Tuning a nanobody against a UPF0033 domain

The target was a UPF0033 domain-containing protein from the TACK group of archaea, possibly one domain of a longer chain. The site was largely helical, with nonpolar P16, F17, L19, I20, A23, P50 and W51 alongside acidic E43, D46 and E47 and basic K27, R54 and R76. All structures and binding effects described here were predicted by computation, not measured in a laboratory.

Target sequence: MRRNTRFIDLRGQKSPFALIRIAKEVKKAKPDEILEFLVDDPETVDEVSPWSERTGNKIISMKKEDSSWIIRIRRRS

Starting nanobody: QVQLVESGGGLVQAGGSLRLSCAASGSIDLIYNMGWYRQAPGKQREVVATSGYSGRTYYADSVKGRFTISRDNDKNTVDLQMNNLKPEDTADYYCRAVVLRDGEYLGIYWGQGTQVTVSS

The predicted pose of the binder on its target:
């Protein structure tokens, strides 16, 4: 895992605002930049995969730790 | 763009039933959350029922057991079956959807509303 990956903590934020924040941060990123999101809303976790598929931004990994998920996303080229 | 059109509102006697329908149209790649909100005169808009992307539903405590939300992802519609209506259900009912459009824009959209009046 790269140490210089930008990290955004979204715990406590629910759908749709958490997903909207993910989309905004990824859109601001440079092409191919990897961002890391910490999410604790199950609805948002369910939404990120279809968002990734439809927008072309890639989910690099999604790891559940306790009641949260660490989601790493690469901005499309 | 994205349009939400509600239908099915009206005047009904207490204890009666109504079915609201909302259809989303326009530049839609995907709809995530879709649901119903209401606003009575002098009150803040409140959630009534929602249907999430994976099929998870939410109901306000005041409507549980009386209202049923259903969603058709092929038609981009969400319906609200309202049974055993009470005067306190009187409100403007609004459809809301969270929509991905044009491959990149994720936003919240509202319908124009449909009035429900429950007489005693």
């Amino acid at each position: 895992m790269r140490r210089n990956t930008r990290f955004i903590d979204l715990r406590g934020q629910k759908s749709p605002f958490a997903l909207i924040r993910i989309a905004k941060e990824v859109k601001k990123a440079k092409p191919d930049e990897i961002l890391e999101f910490l999410v604790d809303d199950p609805e948002t976790v369910d939404e990120v995969s279809p968002w990734s598929e439809r927008t072309g931004n890639k989910i690099i990994s999604m790891k559940k730790e306790d009641s949260s998920w660490i989601i790493r996303i690469r901005r499309r080229s | 763009q994205v349009q939400l059109v509600e239908s099915g509102g009206g005047l009904v006697q207490a204890g009666g039933s109504l079915r609201l329908s909302c259809a989303a149209s326009g530049s839609i790649d995907l709809i995530y959350n879709m649901g119903w909100y209401r606003q009575a005169p002098g009150k803040q808009r409140e959630v009534v029922a929602t249907s999430g992307y994976s099929g998870r539903t939410y109901y306000a405590d005041s409507v549980k057991g009386r209202f049923t939300i259903s969603r058709d992802n092929d038609k981009n519609t969400v319906d609200l079956q309202m049974n055993n209506l009470k005067p306190e259900d009187t409100a403007d009912y609004y459809c809301r959807a969270v929509v991905l459009r044009d491959g990149e824009y994720l936003g919240i959209y509202w319908g124009q509303g449909t009035q429900v009046t429950v007489s005693s």

Residues are numbered sequentially along each chain, not by an antibody scheme. Every mutation was in the binder, and each step was built on and compared with the best design so far.

1. The G52W variant, altered in CDR2, was predicted to reduce affinity. Glycine had only grazed target E43, and with tryptophan the complex could not be placed reliably. A bulky ring may have lacked room there.

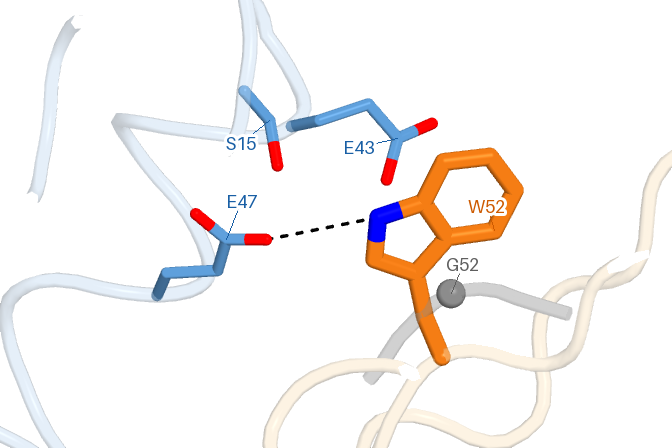
G52W near target S15, E43 and E47, with the old side chain gray, the new one orange and target residues blue. Only one of the repeated predictions is pictured each time, with dashes for its possible hydrogen bonds; the text follows the consensus of the predictions, so the two can differ.

2. Y32F in CDR1 was a predicted upgrade to binding and was carried forward. Tyrosine had rested against target L19, E47 and P50 and hydrogen-bonded to the W51 backbone. Phenylalanine kept that packing and traded the bond for packing against W51, suggesting that this spot preferred a purely nonpolar ring.

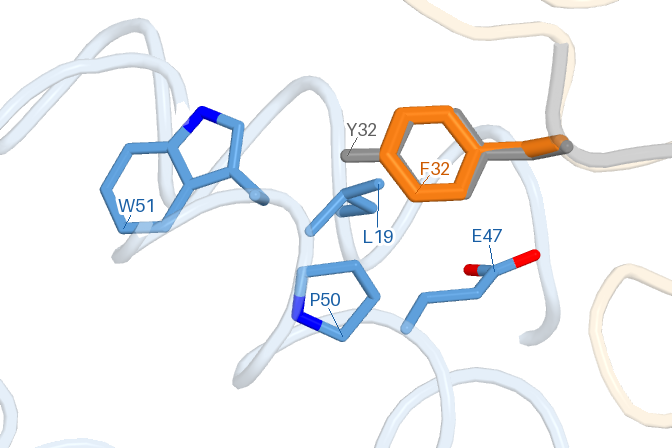
Y32F with target L19, E47, P50 and W51.

3. G103N in CDR3 left predicted binding about as it was and was not kept. Both residues only brushed target R54, T55 and R76. Elsewhere, target E43 exchanged a hydrogen bond with the backbone of binder Y53 for one with binder N33.

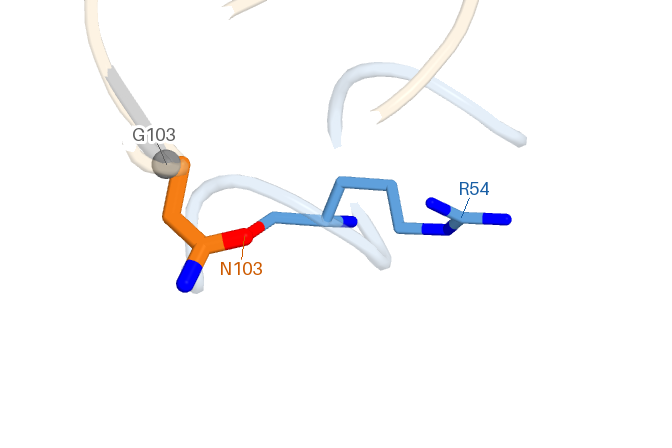
G103N beside target R54.

4. Y53S in CDR2 with L106M in CDR3 was a strongly affinity-reducing change in the model. Serine lost the tyrosine's packing on target P50 and its backbone hydrogen bond to E43. Methionine still met target L19 and I20 but missed A23. Lost packing was a plausible cause, though neither mutation was tested alone.

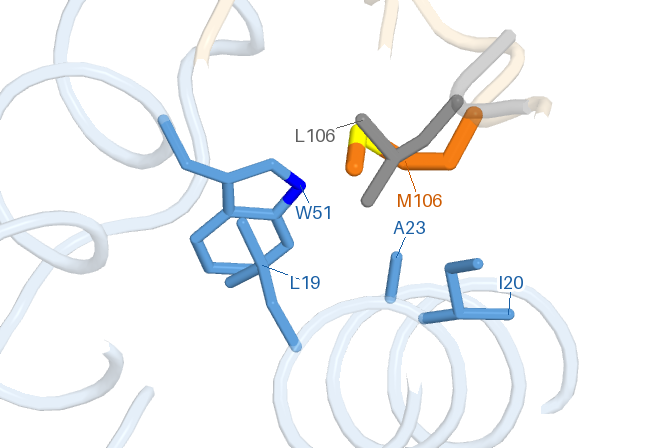
L106M with target L19, I20, A23 and W51.

5. The CDR2 pair Y53E and S54D was a large predicted downgrade. The original residues had lain against target P50 and D46, respectively, whereas the variant had no dependable binding geometry. The new carboxylates may have been repelled by target E43, D46 and E47.

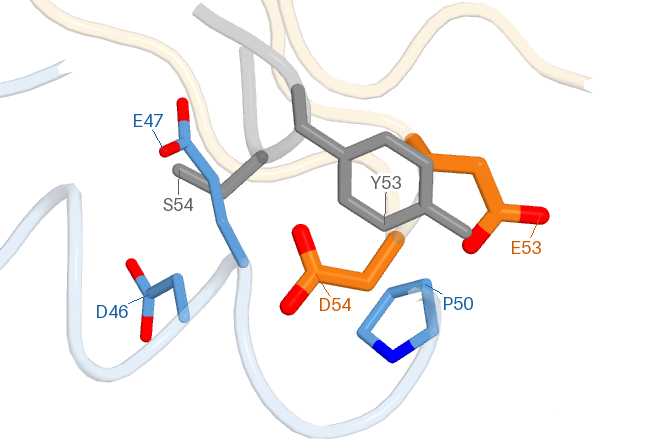
Y53E and S54D near target D46, E47 and P50.

6. L30P in CDR1 greatly weakened predicted binding. Leucine had nestled against target P50 and R54, and with proline the binder's placement became uncertain. Proline has less reach and restricts the backbone, and either property could have mattered.

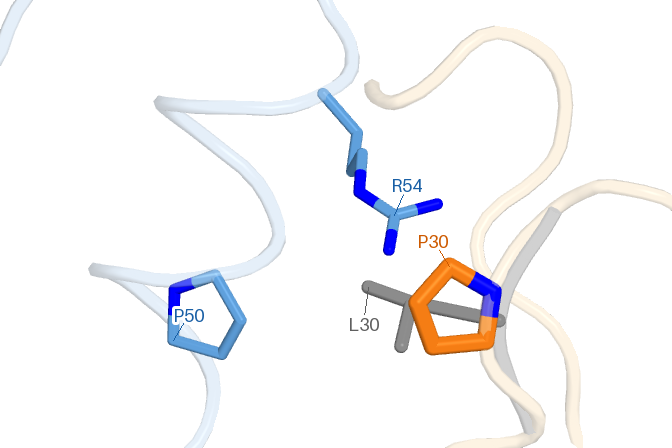
L30P overlaid on the earlier design's pose, with target P50 and R54.

7. The L106I variant in CDR3 was predicted to enhance affinity and joined Y32F in the best design so far. Isoleucine kept contact with target L19 and I20 but gave up A23. Binder E104 gained packing on target K27, while binder F32 and I108 lost some of theirs. The contacts did not clearly explain the gain.

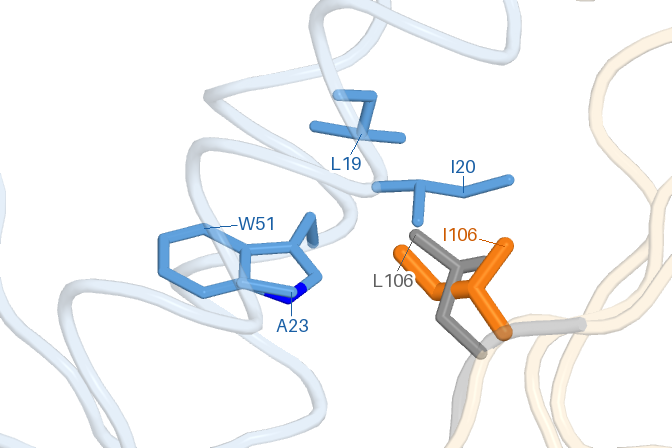
L106I with target L19, I20, A23 and W51.

8. R56Y in CDR2 was a computed downgrade to binding. Arginine had leaned on target P42 and formed a salt bridge with D46, while tyrosine merely skimmed E43. Binder S54 also lost its hold on target D46. This acidic patch appeared to favor a positive partner.

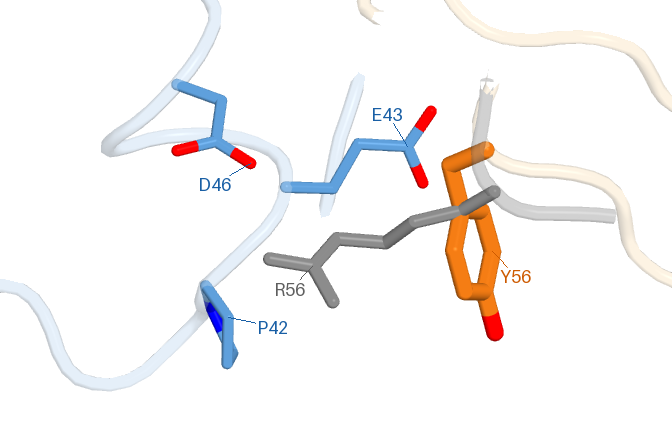
R56Y with target P42, E43 and D46.

9. I106T and I108H together in CDR3 sharply weakened modelled binding. The isoleucines had covered target L19 and I20 from position 106, and P16 and F17 from position 108. No convincing complex emerged with their replacements, which were probably too polar, as a pair, for this hydrophobic surface.

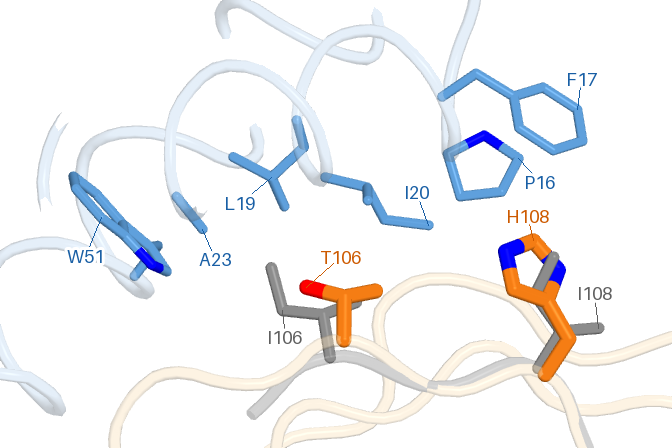
I106T and I108H overlaid on the earlier design's pose, with target P16, F17, L19 and I20.

10. The variant combining D29E in CDR1 and Y105D in CDR3 was predicted to lose much affinity. Binder D29 had made a backbone hydrogen bond to target R54, and binder Y105 had hardly reached target K27. The variant could not be positioned reliably, and those modest contacts did not reveal why.

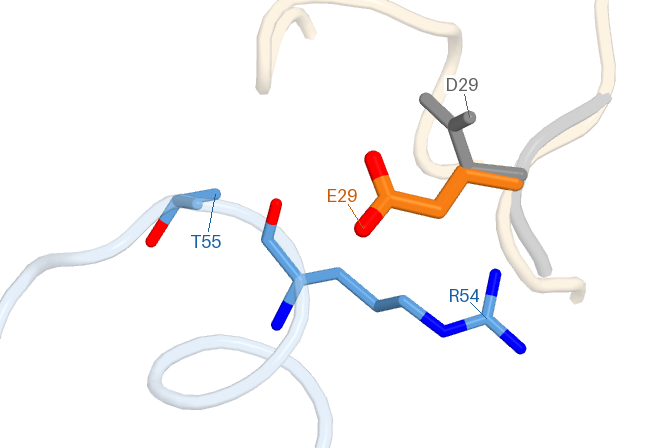
D29E overlaid on the earlier design's pose, with target R54 and T55.

11. L30S in CDR1 was a large downgrade to predicted binding. Serine scarcely reached target P50 and R54, which leucine had covered, and binder E104 lost its salt bridge to target R76. Taken with L30P, this suggested that position 30 needed a sizable nonpolar side chain.

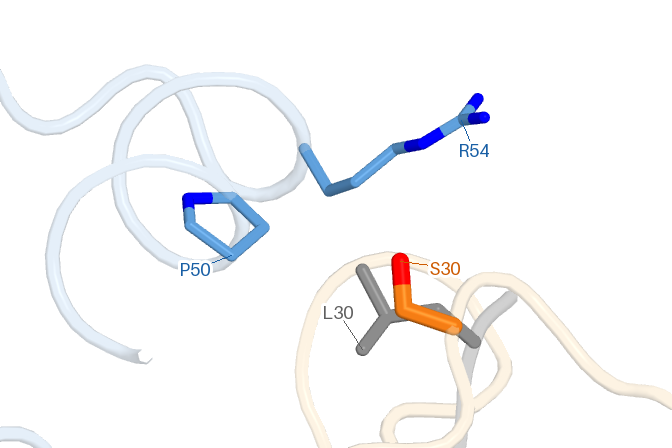
L30S with target P50 and R54.

12. Y53R in CDR2 weakened predicted binding. Arginine lay against target P50 just as tyrosine had, so no lost contact explained the result. A flat aromatic ring may have fitted the proline better than a flexible, charged chain.

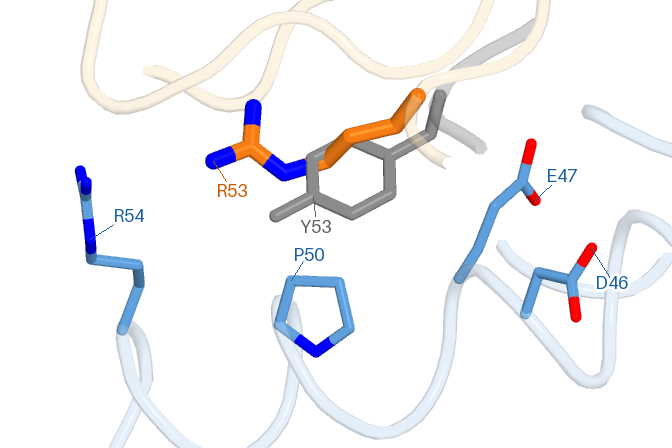
Y53R with target D46, E47, P50 and R54.

13. N33Y in CDR1 with R56N in CDR2 was computed to be strongly affinity-reducing. Position 33 lost its hydrogen bond to target E43, with tyrosine only grazing S15 and P16. Binder N56 bonded to target E43 but lacked arginine's P42 packing and D46 salt bridge. Either mutation could have contributed.

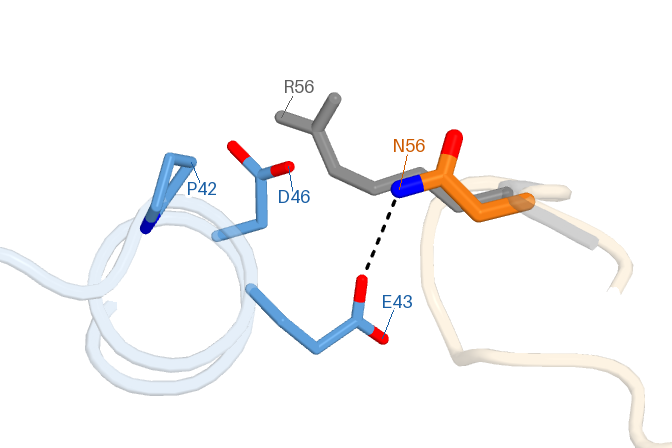
R56N with target P42, E43 and D46.

14. Y53K in CDR2 was a predicted downgrade. Lysine, like arginine, preserved the contact with target P50. Positive charge evidently did not make up for the missing aromatic ring, even with acidic target residues nearby.

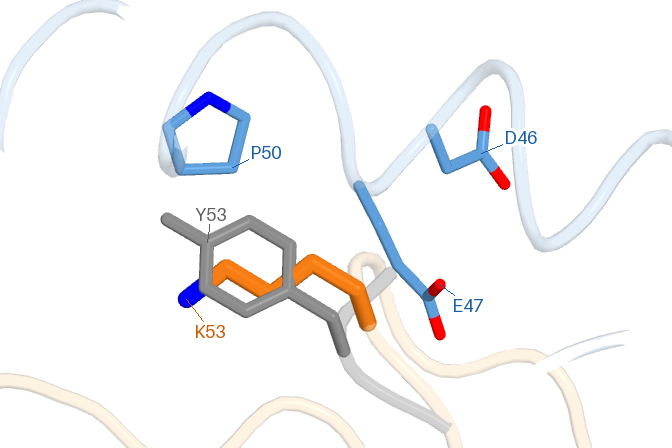
Y53K with target D46, E47 and P50.

15. R96L and I106W, both in CDR3, weakened modelled binding. Position 96 lost its faint contact with target P16 and F17, and tryptophan lay on F17 and I20 instead of L19 and I20. The binder shifted, separating its F32 from target W51 and its R56 from target P42. The large ring may have forced this movement, but it was not tested alone.

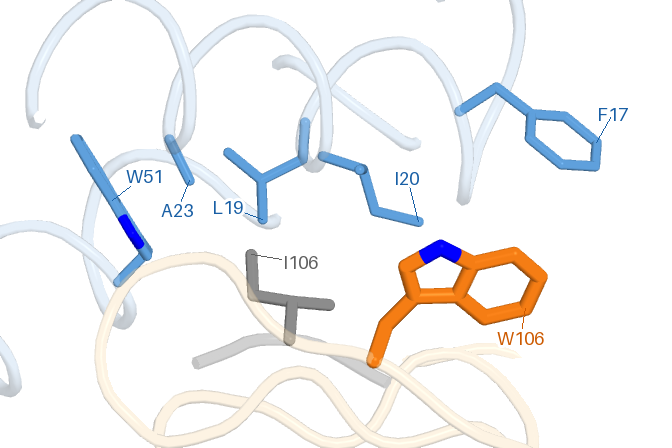
I106W with target F17, L19, I20, A23 and W51.

16. The L100H variant in CDR3 was predicted to reduce affinity. Leucine had sat against target R54 and T55, which histidine only brushed, and binder E104 lost its salt bridge to target R76. An aliphatic side chain probably matched the hydrocarbon parts of R54 and T55 better.

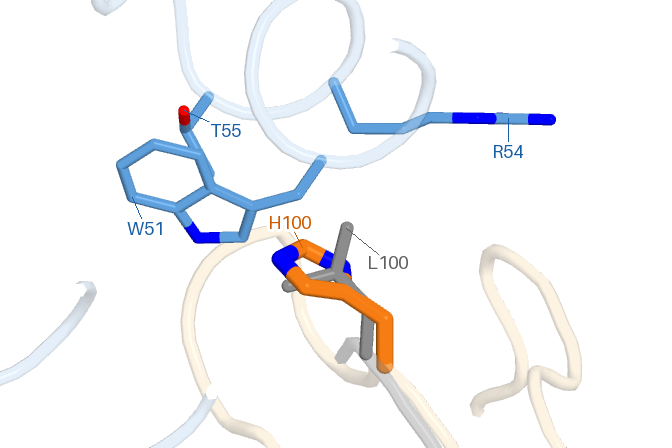
L100H with target W51, R54 and T55.

17. S54L in CDR2 with I106P in CDR3 was roughly neutral for predicted binding and was not kept. Leucine touched target D46 without serine's hydrogen bond, and proline met L19 and A23 instead of L19 and I20. Binder D29 gained a salt bridge to target R54, while binder E104 lost those to target K27 and R76. Gains and losses may have cancelled.

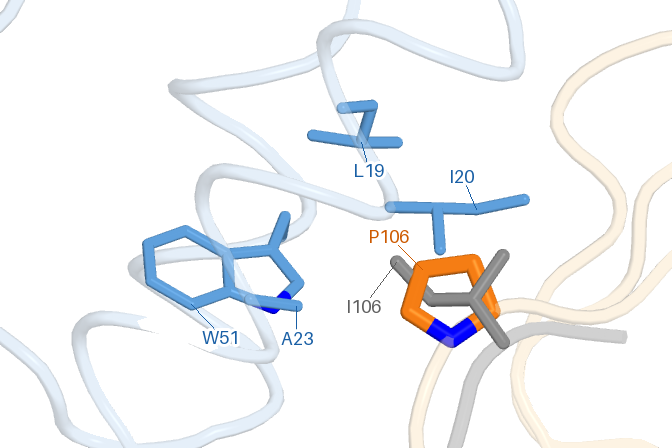
I106P with target L19, I20, A23 and W51.

18. G103N and I108L in CDR3 together strengthened predicted binding, and both were carried forward. Asparagine stayed at the fringe of target R54, T55 and R76, and leucine covered P16 and F17 as isoleucine had. Binder E104 lost its bridge to target R76, so the contacts offered no clear explanation. G103N had been neutral in an earlier background, which pointed toward I108L without proving it responsible.

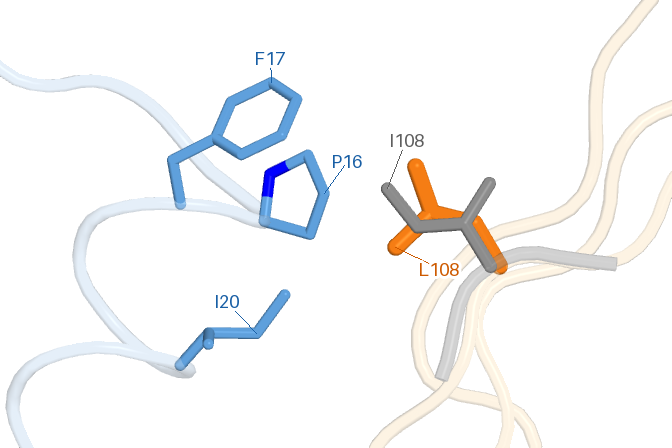
I108L with target P16, F17 and I20.

19. R56Y in CDR2, now in this updated background, was a strongly affinity-reducing change in the model. Tyrosine packed against target P42 and E43 and hydrogen-bonded to D46, but the salt bridge was gone. As in step 8, a neutral side chain seemed a poor substitute for arginine's charge.

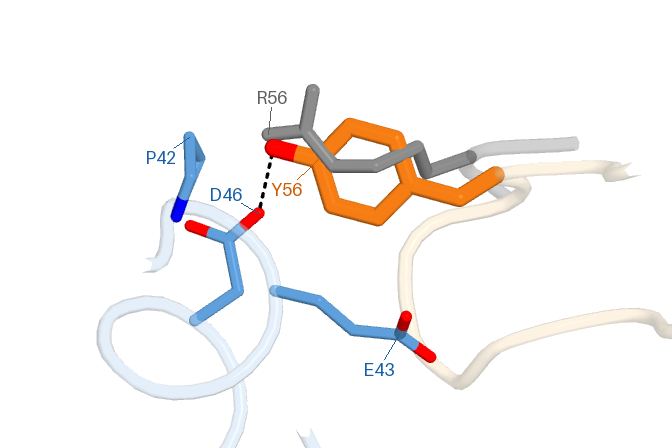
R56Y with target P42, E43 and D46.

The best design overall came from step 18 and carried Y32F, G103N, L106I and I108L. It was predicted to bind far better than the starting nanobody, with a confidently modelled interface.

Final nanobody: QVQLVESGGGLVQAGGSLRLSCAASGSIDLIFNMGWYRQAPGKQREVVATSGYSGRTYYADSVKGRFTISRDNDKNTVDLQMNNLKPEDTADYYCRAVVLRDNEYIGLYWGQGTQVTVSS

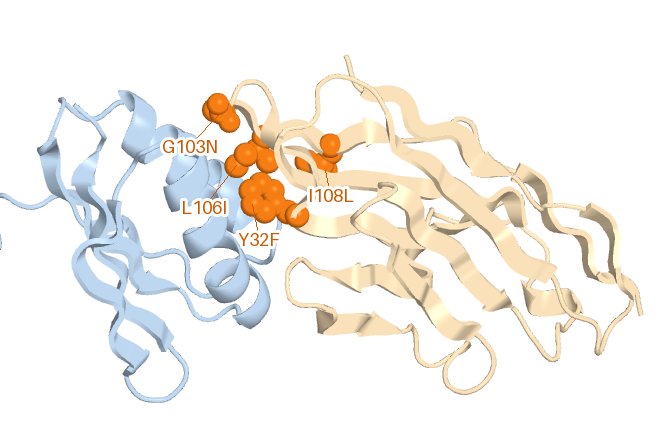
The whole final complex, with the target pale blue, the binder pale orange and side chains that differ from the start as orange spheres.

For this target, the predictions favored a nonpolar core in the binder: phenylalanine at 32 against target L19, E47 and W51, and branched aliphatic side chains at 106 and 108 over target L19, I20, P16 and F17. They also favored leucine at 30 and tyrosine at 53 around target P50, and leucine at 100 beside target R54. At the acidic edge, they favored arginine at 56 for target D46, with binder N33 bonding to target E43. The predictions argued against bulk at 52, small or polar replacements at 30, histidine at 100, charge at 53, an acidic pair at 53 and 54, a polar pair at 106 and 108, and loss of the positive charge at 56.